# Fitting a nanobody to a helix and a neighboring strand

How does a binder grip a helix whose surface mixes small alanines with larger, often polar side chains, while also satisfying the backbone groups of a nearby loop and strand? That is the problem at this site on a nucleoside triphosphate pyrophosphatase from Gammaproteobacteria. The binder is a nanobody of 113 residues.

Target sequence: MSHTGPLILASTSVARRRLLERLRIPFLTDAPEIAETPQQGETAAALAGRLAIAKAHAVAARHQAGLVIGGDQTADCAGTLLNKPLSRTAARAQLRSASGRRVVFHSGICIVDAASGQCMHETVPVTVEFRKLDPQAIARYVDCEPALHAAGSFHIEGLGVSLFERVSSDDPSSLVGLPLITLCRLLRSFDYEVLDHASLATPPDSR

Starting nanobody: DVQLQASGGGSVQAGGSLRLSCVASQNVSSFIVMGWYRQVPGSQRERVALIFNGKPYYAGSVEGRFTISRDNAKNSIYLQMNNLKPEDSAVYYCRAVLIDQYWGQGTQVTVSS

Predicted structure:
Amino acid sequence: MSHTGPLILASTSVARRRLLERLRIPFLTDAPEIAETPQQGETAAALAGRLAIAKAHAVAARHQAGLVIGGDQTADCAGTLLNKPLSRTAARAQLRSASGRRVVFHSGICIVDAASGQCMHETVPVTVEFRKLDPQAIARYVDCEPALHAAGSFHIEGLGVSLFERVSSDDPSSLVGLPLITLCRLLRSFDYEVLDHASLATPPDSR
Amino acid sequence: DVQLQASGGGSVQAGGSLRLSCVASQNVSSFIVMGWYRQVPGSQRERVALIFNGKPYYAGSVEGRFTISRDNAKNSIYLQMNNLKPEDSAVYYCRAVLIDQYWGQGTQVTVSS
């Protein structure tokens, strides 16, 4: 059994595009146009899964063929969904509530075969353990790196690492926005082996 | 658990018409996607028509001949199939997507030449 057509990333996220580029495989991008509002009582994990699924299906509907990859990431602290702070005041408050606690990020991923409707999905957790943060440390971090559009109010690939005791993950790419280990495994369920499609390394300089 | 019941299949001569119905056990407006797929024995299931965000989408092979519609009051989607061809013969399945995907029992469409 085989698929036909391209890989399509159902995302406008630069971070997810860059992550997928690490696999060295050809793909297209297409914007999902869906509402991302949480439903009443919806957990962070359920939200990430649902939005990844919705994004993949939204884009798949617009293509005659292809494997469409949807992704979404949410975070919770003690079961409470963390929103993007959008202001320095909210970012400081969010970091204060995370101080000394675990924040769990949930990275949802979904693959849809646009031609057949076959669908596989998974949600991958990553745990971030914050050190205890005094108010001055929080204020300095937000002044240095106002992560106002990131749930959790930090950037992992920047200064945010200074806030943690530990990050626990089965997949280092998950916290950035796309769980690549899981993606490769799910692609194999569609008879797509990444290593068969990845571009070859540039030959060494023979001179 | 979501249940989908497909009906309206049957036998028809080429050029004829059929209308498929799919009734859902819950409000059809709550699904992310609903639609119709078909399968011929020995082949992969293939998309026929979908509704996403109120807009229909069709496989190239059926565009212009088939029309998908939704009736929220009856919790149903429909597939009007006109100008049927022998290659349209297949088992037709309705599908709905929420968190998981749900498939109806198939309904056979047979188009004789």

All structures and outcomes here come from computer prediction, not from experiment. Numbering is sequential along each chain rather than following an antibody scheme. Every replacement is in the binder, and each step is compared with the reference, the best design so far.

## CDR1, CDR3 and the middle of the helix

Step 1. What does V33T+L98T do to the starting design?

Result: The pair is predicted to stabilize the complex greatly and becomes the reference. Thr33 in CDR1 rests against target His57 as valine did, while position 98 in CDR3 only grazes target Ile53 before and after. Binder Phe52 now reaches His57, and binder Ile99 reaches Ile53. The gain may come from better seating of these neighbors, but neither threonine can be credited alone.

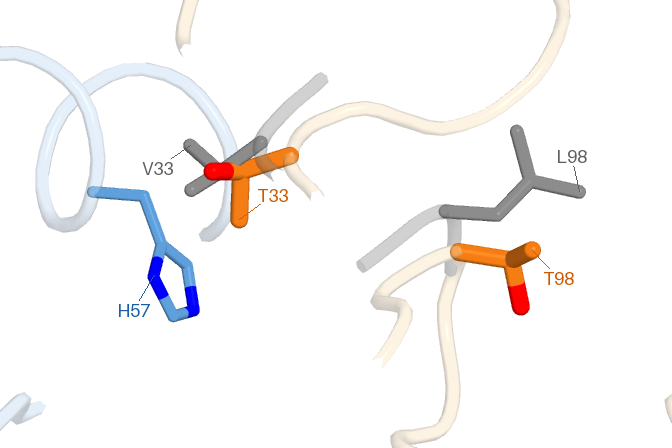
V33T+L98T near target His57, with old side chains gray, new ones orange and target residues blue. These views use one predicted model apiece and draw its polar contacts as dashes; the text follows the consensus of the predictions, so the two can differ.

Step 2. How does T33V+Q101M fare?

Result: It comes out far behind in the prediction. Met101 in CDR3 lies against target Ile53, His57 and Cys119, where glutamine made little contact, and Val33 still meets His57. However, the contacts gained in step 1 disappear, as does the one between binder Ile32 and Ile53. Added local packing may come at the expense of the surrounding fit.

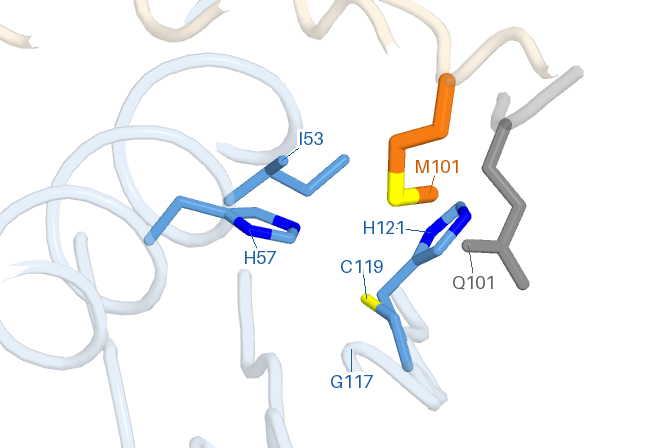
Q101M with target Ile53, His57 and Cys119.

Step 3. What happens when V97A shortens a CDR3 side chain?

Result: The change is computed to be strongly unfavorable. Val97 packs against target His57, whereas with alanine the model cannot place the binder reliably. This replacement is made alone, so it suggests that valine's branched hydrocarbon is an important support.

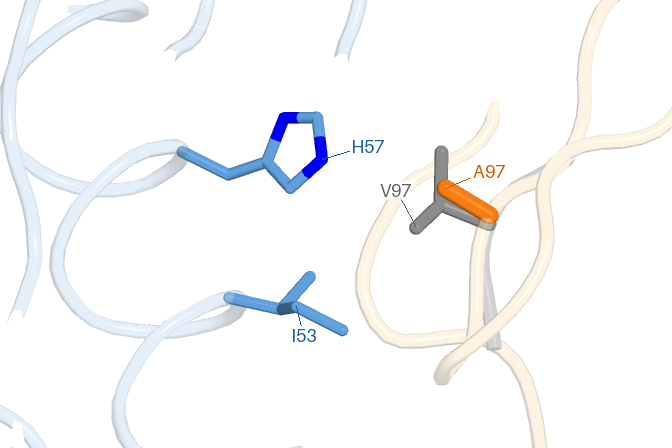
V97A beside target Ile53 and His57.

Step 4. What is the effect of T33D+R95H?

Result: The calculation disfavors it. Asp33 hydrogen-bonds to target His57, but His95 in CDR3 loses arginine's bond to the backbone of target Gly117. The shorter histidine may not reach, and the carboxylate may be costly to strip of water.

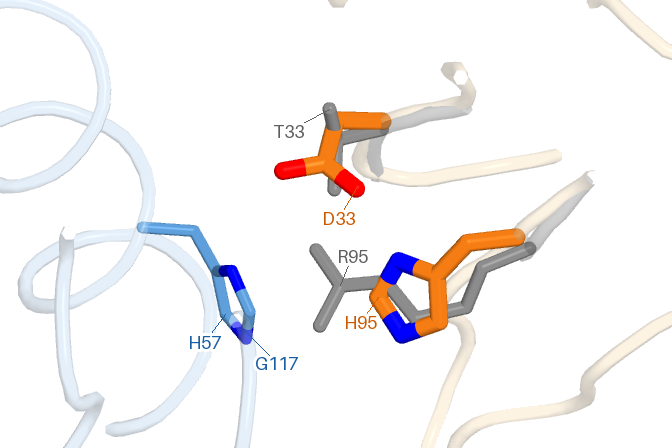
T33D+R95H with target His57 and Gly117.

Step 5. And if the combination is T33D+Y57I?

Result: This is predicted to destabilize the complex severely. Asp33 again bonds to target His57. In CDR2, Ile57 keeps tyrosine's contact with target Ala61 but loses Arg62, and the backbones of binder Tyr58 and Gly60 release target Gln64. Removing the broad ring may loosen this stretch, although aspartate could share the blame.

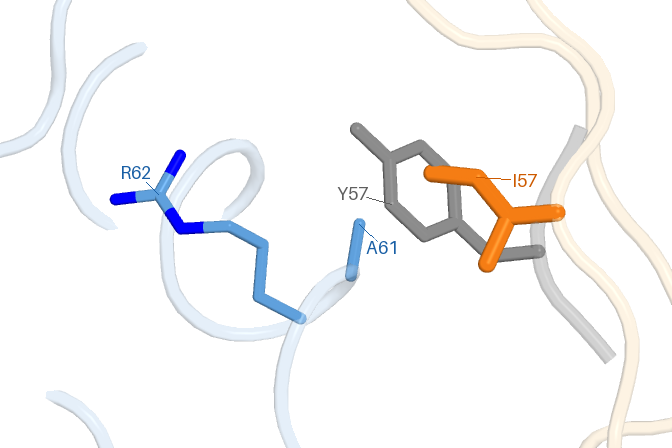
Y57I near target Ala61 and Arg62.

## CDR3 along the strand

Step 6. Where does R95Q+I99L leave the design?

Result: It comes out ahead in the prediction and is the new reference. Gln95 keeps the hydrogen bond to the target Gly117 backbone, so that bond needs no positive charge. Leu99 packs against target Arg50 instead of Ile53 and retains its backbone bond to His121. Among other gains, binder Arg45 bonds to the target Ser116 backbone and binder Phe52 meets Ala54.

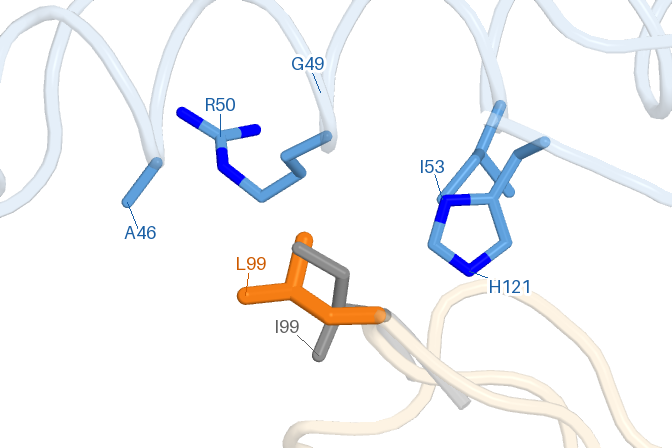
I99L among target Arg50, Ile53 and His121.

Step 7. What does the reversal L99I do by itself?

Result: It is computed to be about neutral, and the reference keeps leucine. Ile99 returns to target Ile53, with its backbone still bonded to His121, while binder Phe52 leaves Ala54. Because the two isomers perform alike, R95Q is the likely source of the previous gain.

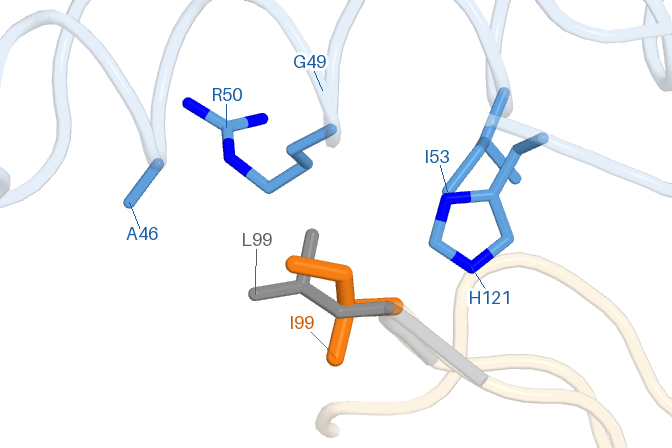
L99I among target Arg50, Ile53 and His121.

## CDR2 over the helix

Step 8. How do the larger aromatics of F52Y+Y57W perform?

Result: They are strongly disfavored by the calculation. Phe52 lies across target Ile34, Ala54, His57 and Ala58. Tyrosine keeps only Ala58 of these, while bonding to the target Glu33 backbone. Trp57 merely brushes target Ala61, and binder Thr33 and Arg47 lose contacts with the helix. The extra bulk may shift the binder off this surface.

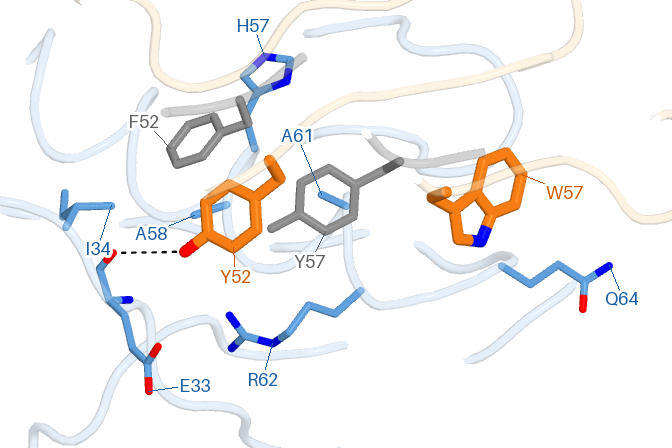
F52Y+Y57W with target Glu33, Ile34, Ala58 and Ala61.

Step 9. What about Y57W+L99V?

Result: A large destabilization of the complex is predicted. Trp57 moves from target Ala61 to Gln64, and Val99 still touches target Arg50 but loses the backbone bond to His121. As in step 8, binder Thr33 leaves His57 and binder Arg47 loses its bond to Ala61. The repetition casts suspicion on tryptophan without clearing valine.

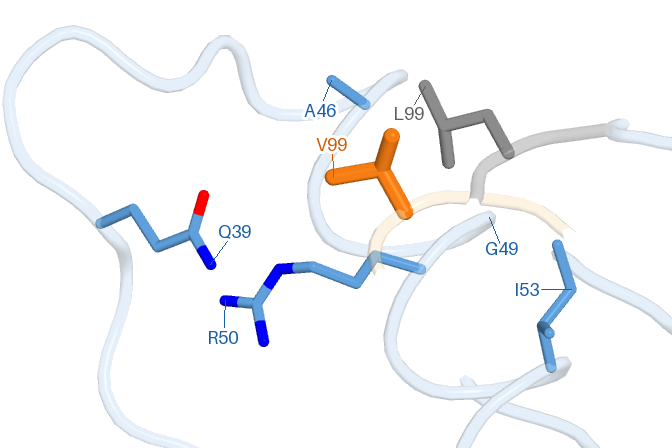
L99V near target Arg50 and Ile53.

Step 10. What follows from L50P in CDR2?

Result: Proline is computed to be favorable and joins the reference. Like leucine, it rests on target Ala61. Binder Arg47 shifts its packing from Ala61 to Gln64, binder Tyr57 reaches Arg62, and binder Leu99 adds Gly49. The compact, rigid ring may let its neighbors settle more closely.

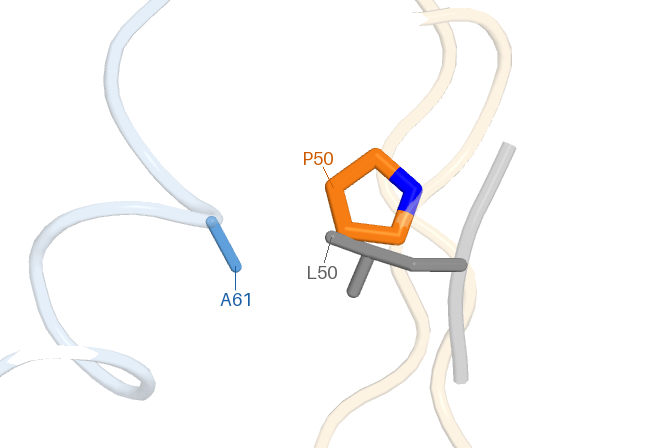
L50P against target Ala61.

Step 11. How does the more polar pair F52H+Y57Q compare?

Result: It falls far behind in the prediction. His52 holds target Ile34 and Ala58 but gives up Ala54 and His57. Gln57 keeps target Ala61 but loses Arg62, and the backbone bonds to target Gln64 vanish. Smaller, more polar groups probably cover this stretch of helix less well.

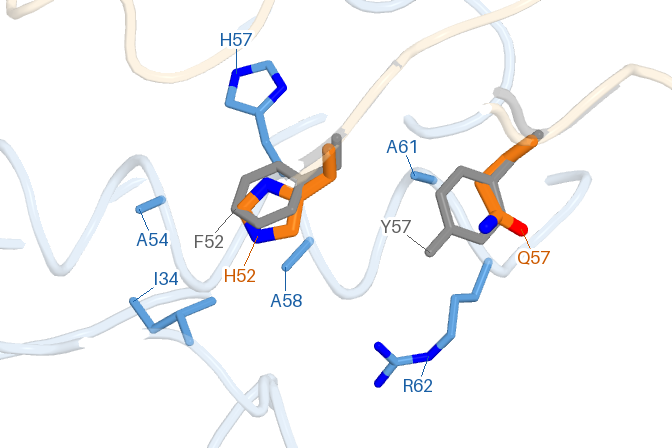
F52H+Y57Q with target Ile34, Ala54, His57, Ala58, Ala61 and Arg62.

## The helix from Gly49 to Ala58

Step 12. What does a positive charge from L99K do?

Result: The prediction is essentially unchanged, so leucine stays. Lys99 gives up packing on target Gly49 and Arg50 but preserves the backbone bond to His121. Side-chain packing here appears to contribute little.

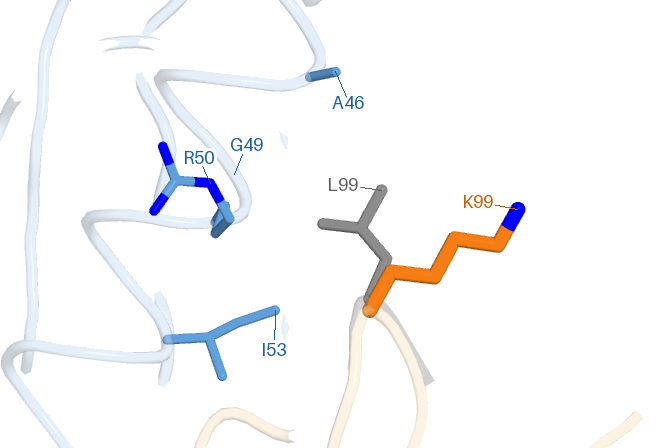
L99K near target Gly49 and Arg50.

Step 13. Does moving the branch point with I32L matter in CDR1?

Result: The calculation favors neither isomer, and the reference stands. Leu32 keeps target Ile53 and Ala54 and exchanges Arg50 for His57. Either hydrocarbon seems able to cover this part of the helix.

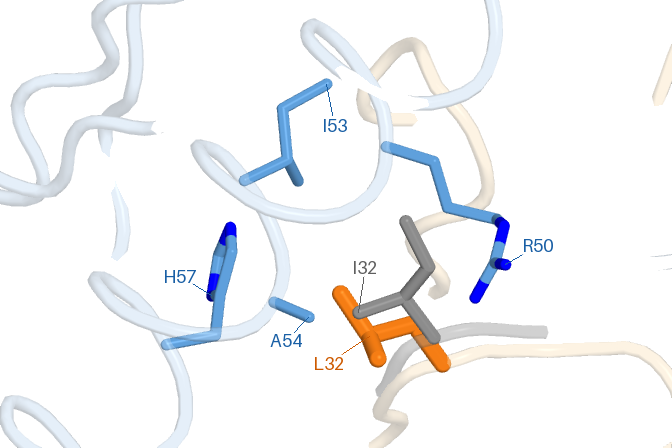
I32L along target Arg50, Ile53, Ala54 and His57.

Step 14. What is the outcome of F52E+Q101L?

Result: The pair is predicted to destabilize the complex. Of phenylalanine's partners, Glu52 retains only target Ala58. Leu101 still touches target Cys119 but cannot make the hydrogen bond that glutamine now forms with its backbone. A charge on a largely nonpolar patch and the missing bond could both contribute.

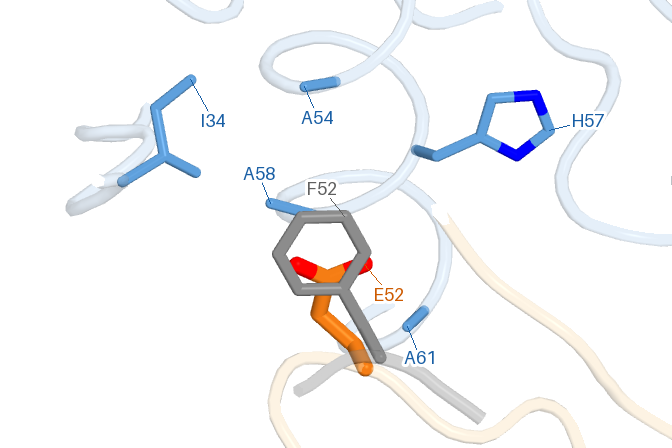
F52E with target Ile34, Ala54, His57 and Ala58.

## Around Gln64 and Cys119

Step 15. How does Y58H+A59E in CDR2 affect the design?

Result: It is computed to be highly unfavorable. His58 loses tyrosine's backbone bond to target Gln64, and Glu59, like alanine, hardly meets that residue. Binder Gly60 and Arg47 also let go of Gln64, and Arg47 trades its bond to target Ala61 for one to Ala114. These side chains may influence how the neighboring backbone sits.

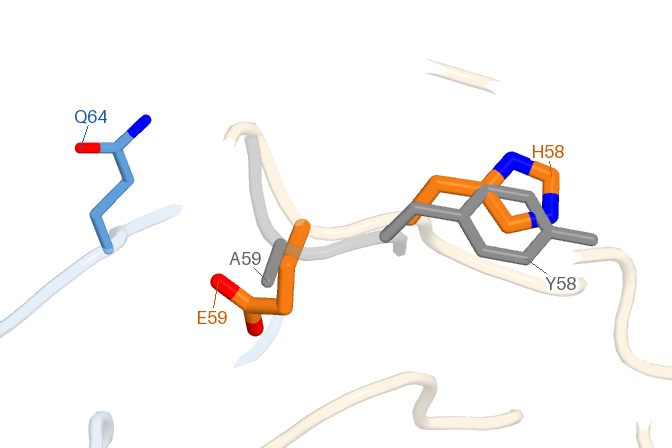
Y58H+A59E beside target Gln64.

Step 16. What does A59T+L99W bring?

Result: It comes out about level in the prediction and is not carried forward. Thr59 hydrogen-bonds to target Gln64, while the backbone bonds from binder Tyr58 and Gly60 are lost. Trp99 covers target Ala46, Gly49 and His121, leaves Arg50, and keeps its backbone bond to His121. Gains and losses may cancel.

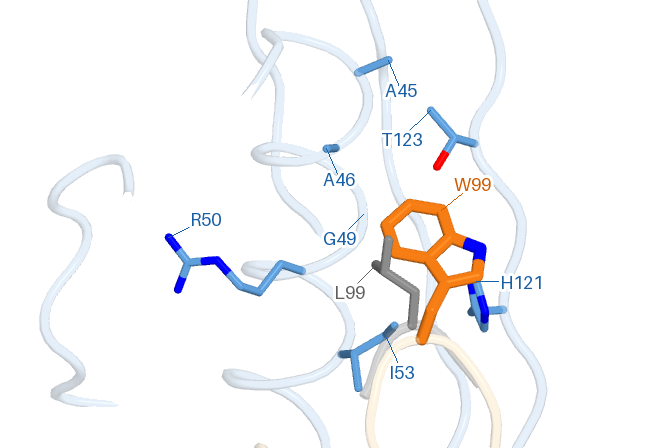
L99W with target Ala46, Gly49, Arg50 and His121.

Step 17. How does P50M+Q101H fare?

Result: The calculation heavily disfavors it. Met50 still meets target Ala61, but the Arg47–Gln64 and Tyr57–Arg62 contacts that arrived with proline disappear, along with the bond from binder Tyr58 to Gln64. His101 bonds to target His57 instead of the Cys119 backbone. The longer methionine may unsettle CDR2, though the two effects cannot be separated.

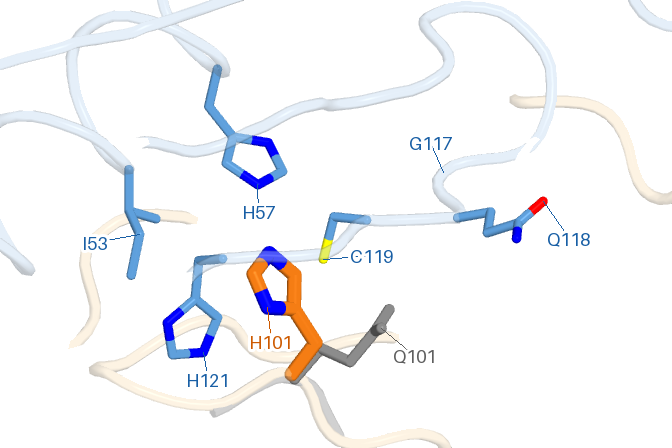
Q101H with target His57 and Cys119.

## What this target asks of a binder

The best design is the reference from step 10, carrying V33T+L50P+R95Q+L98T+I99L. It comes out far ahead of the start, with a confidently predicted interface.

Final nanobody: DVQLQASGGGSVQAGGSLRLSCVASQNVSSFITMGWYRQVPGSQRERVAPIFNGKPYYAGSVEGRFTISRDNAKNSIYLQMNNLKPEDSAVYYCQAVTLDQYWGQGTQVTVSS

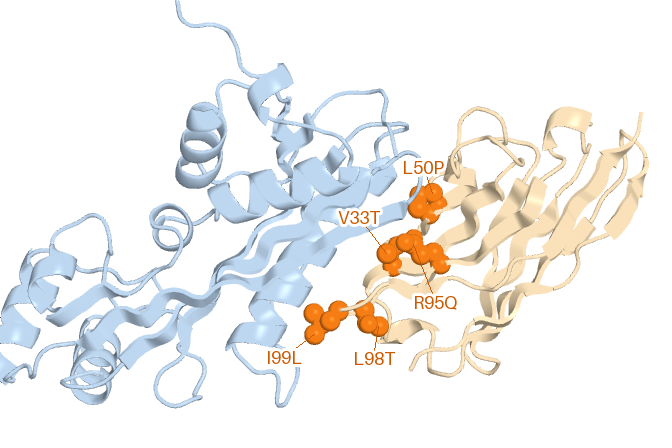
The final complex, with the target pale blue, the binder pale orange and side chains that differ from the start as orange spheres.

The predictions favor close coverage of the helix. Binder Val97 and Thr33 sit against target His57, with isoleucine or leucine at 32 nearby. Phe52 spans the patch around target Ala54 and Ala58, while compact Pro50 and aromatic Tyr57 cover Ala61. Thr98 is retained, though its own contribution is unknown.

Around this packing, the favored designs bond to the target backbone: binder Arg47 to Ala60, Ala61, His63 and Ala115, Gln95 to Gly117, and Gln101 to Cys119. The binder's own backbone meets target Gln64 at Tyr58 and Gly60, and His121 at position 99, where varied side chains are tolerated.

The clearest change to avoid is shrinking Val97 to alanine. Designs with aspartate at 33, histidine at 95, His58 with Glu59, or any tested replacement of Phe52, Tyr57 or Gln101 also fall behind, though always through paired changes. A new hydrogen bond is no guarantee of a predicted gain, especially when existing packing is lost with it.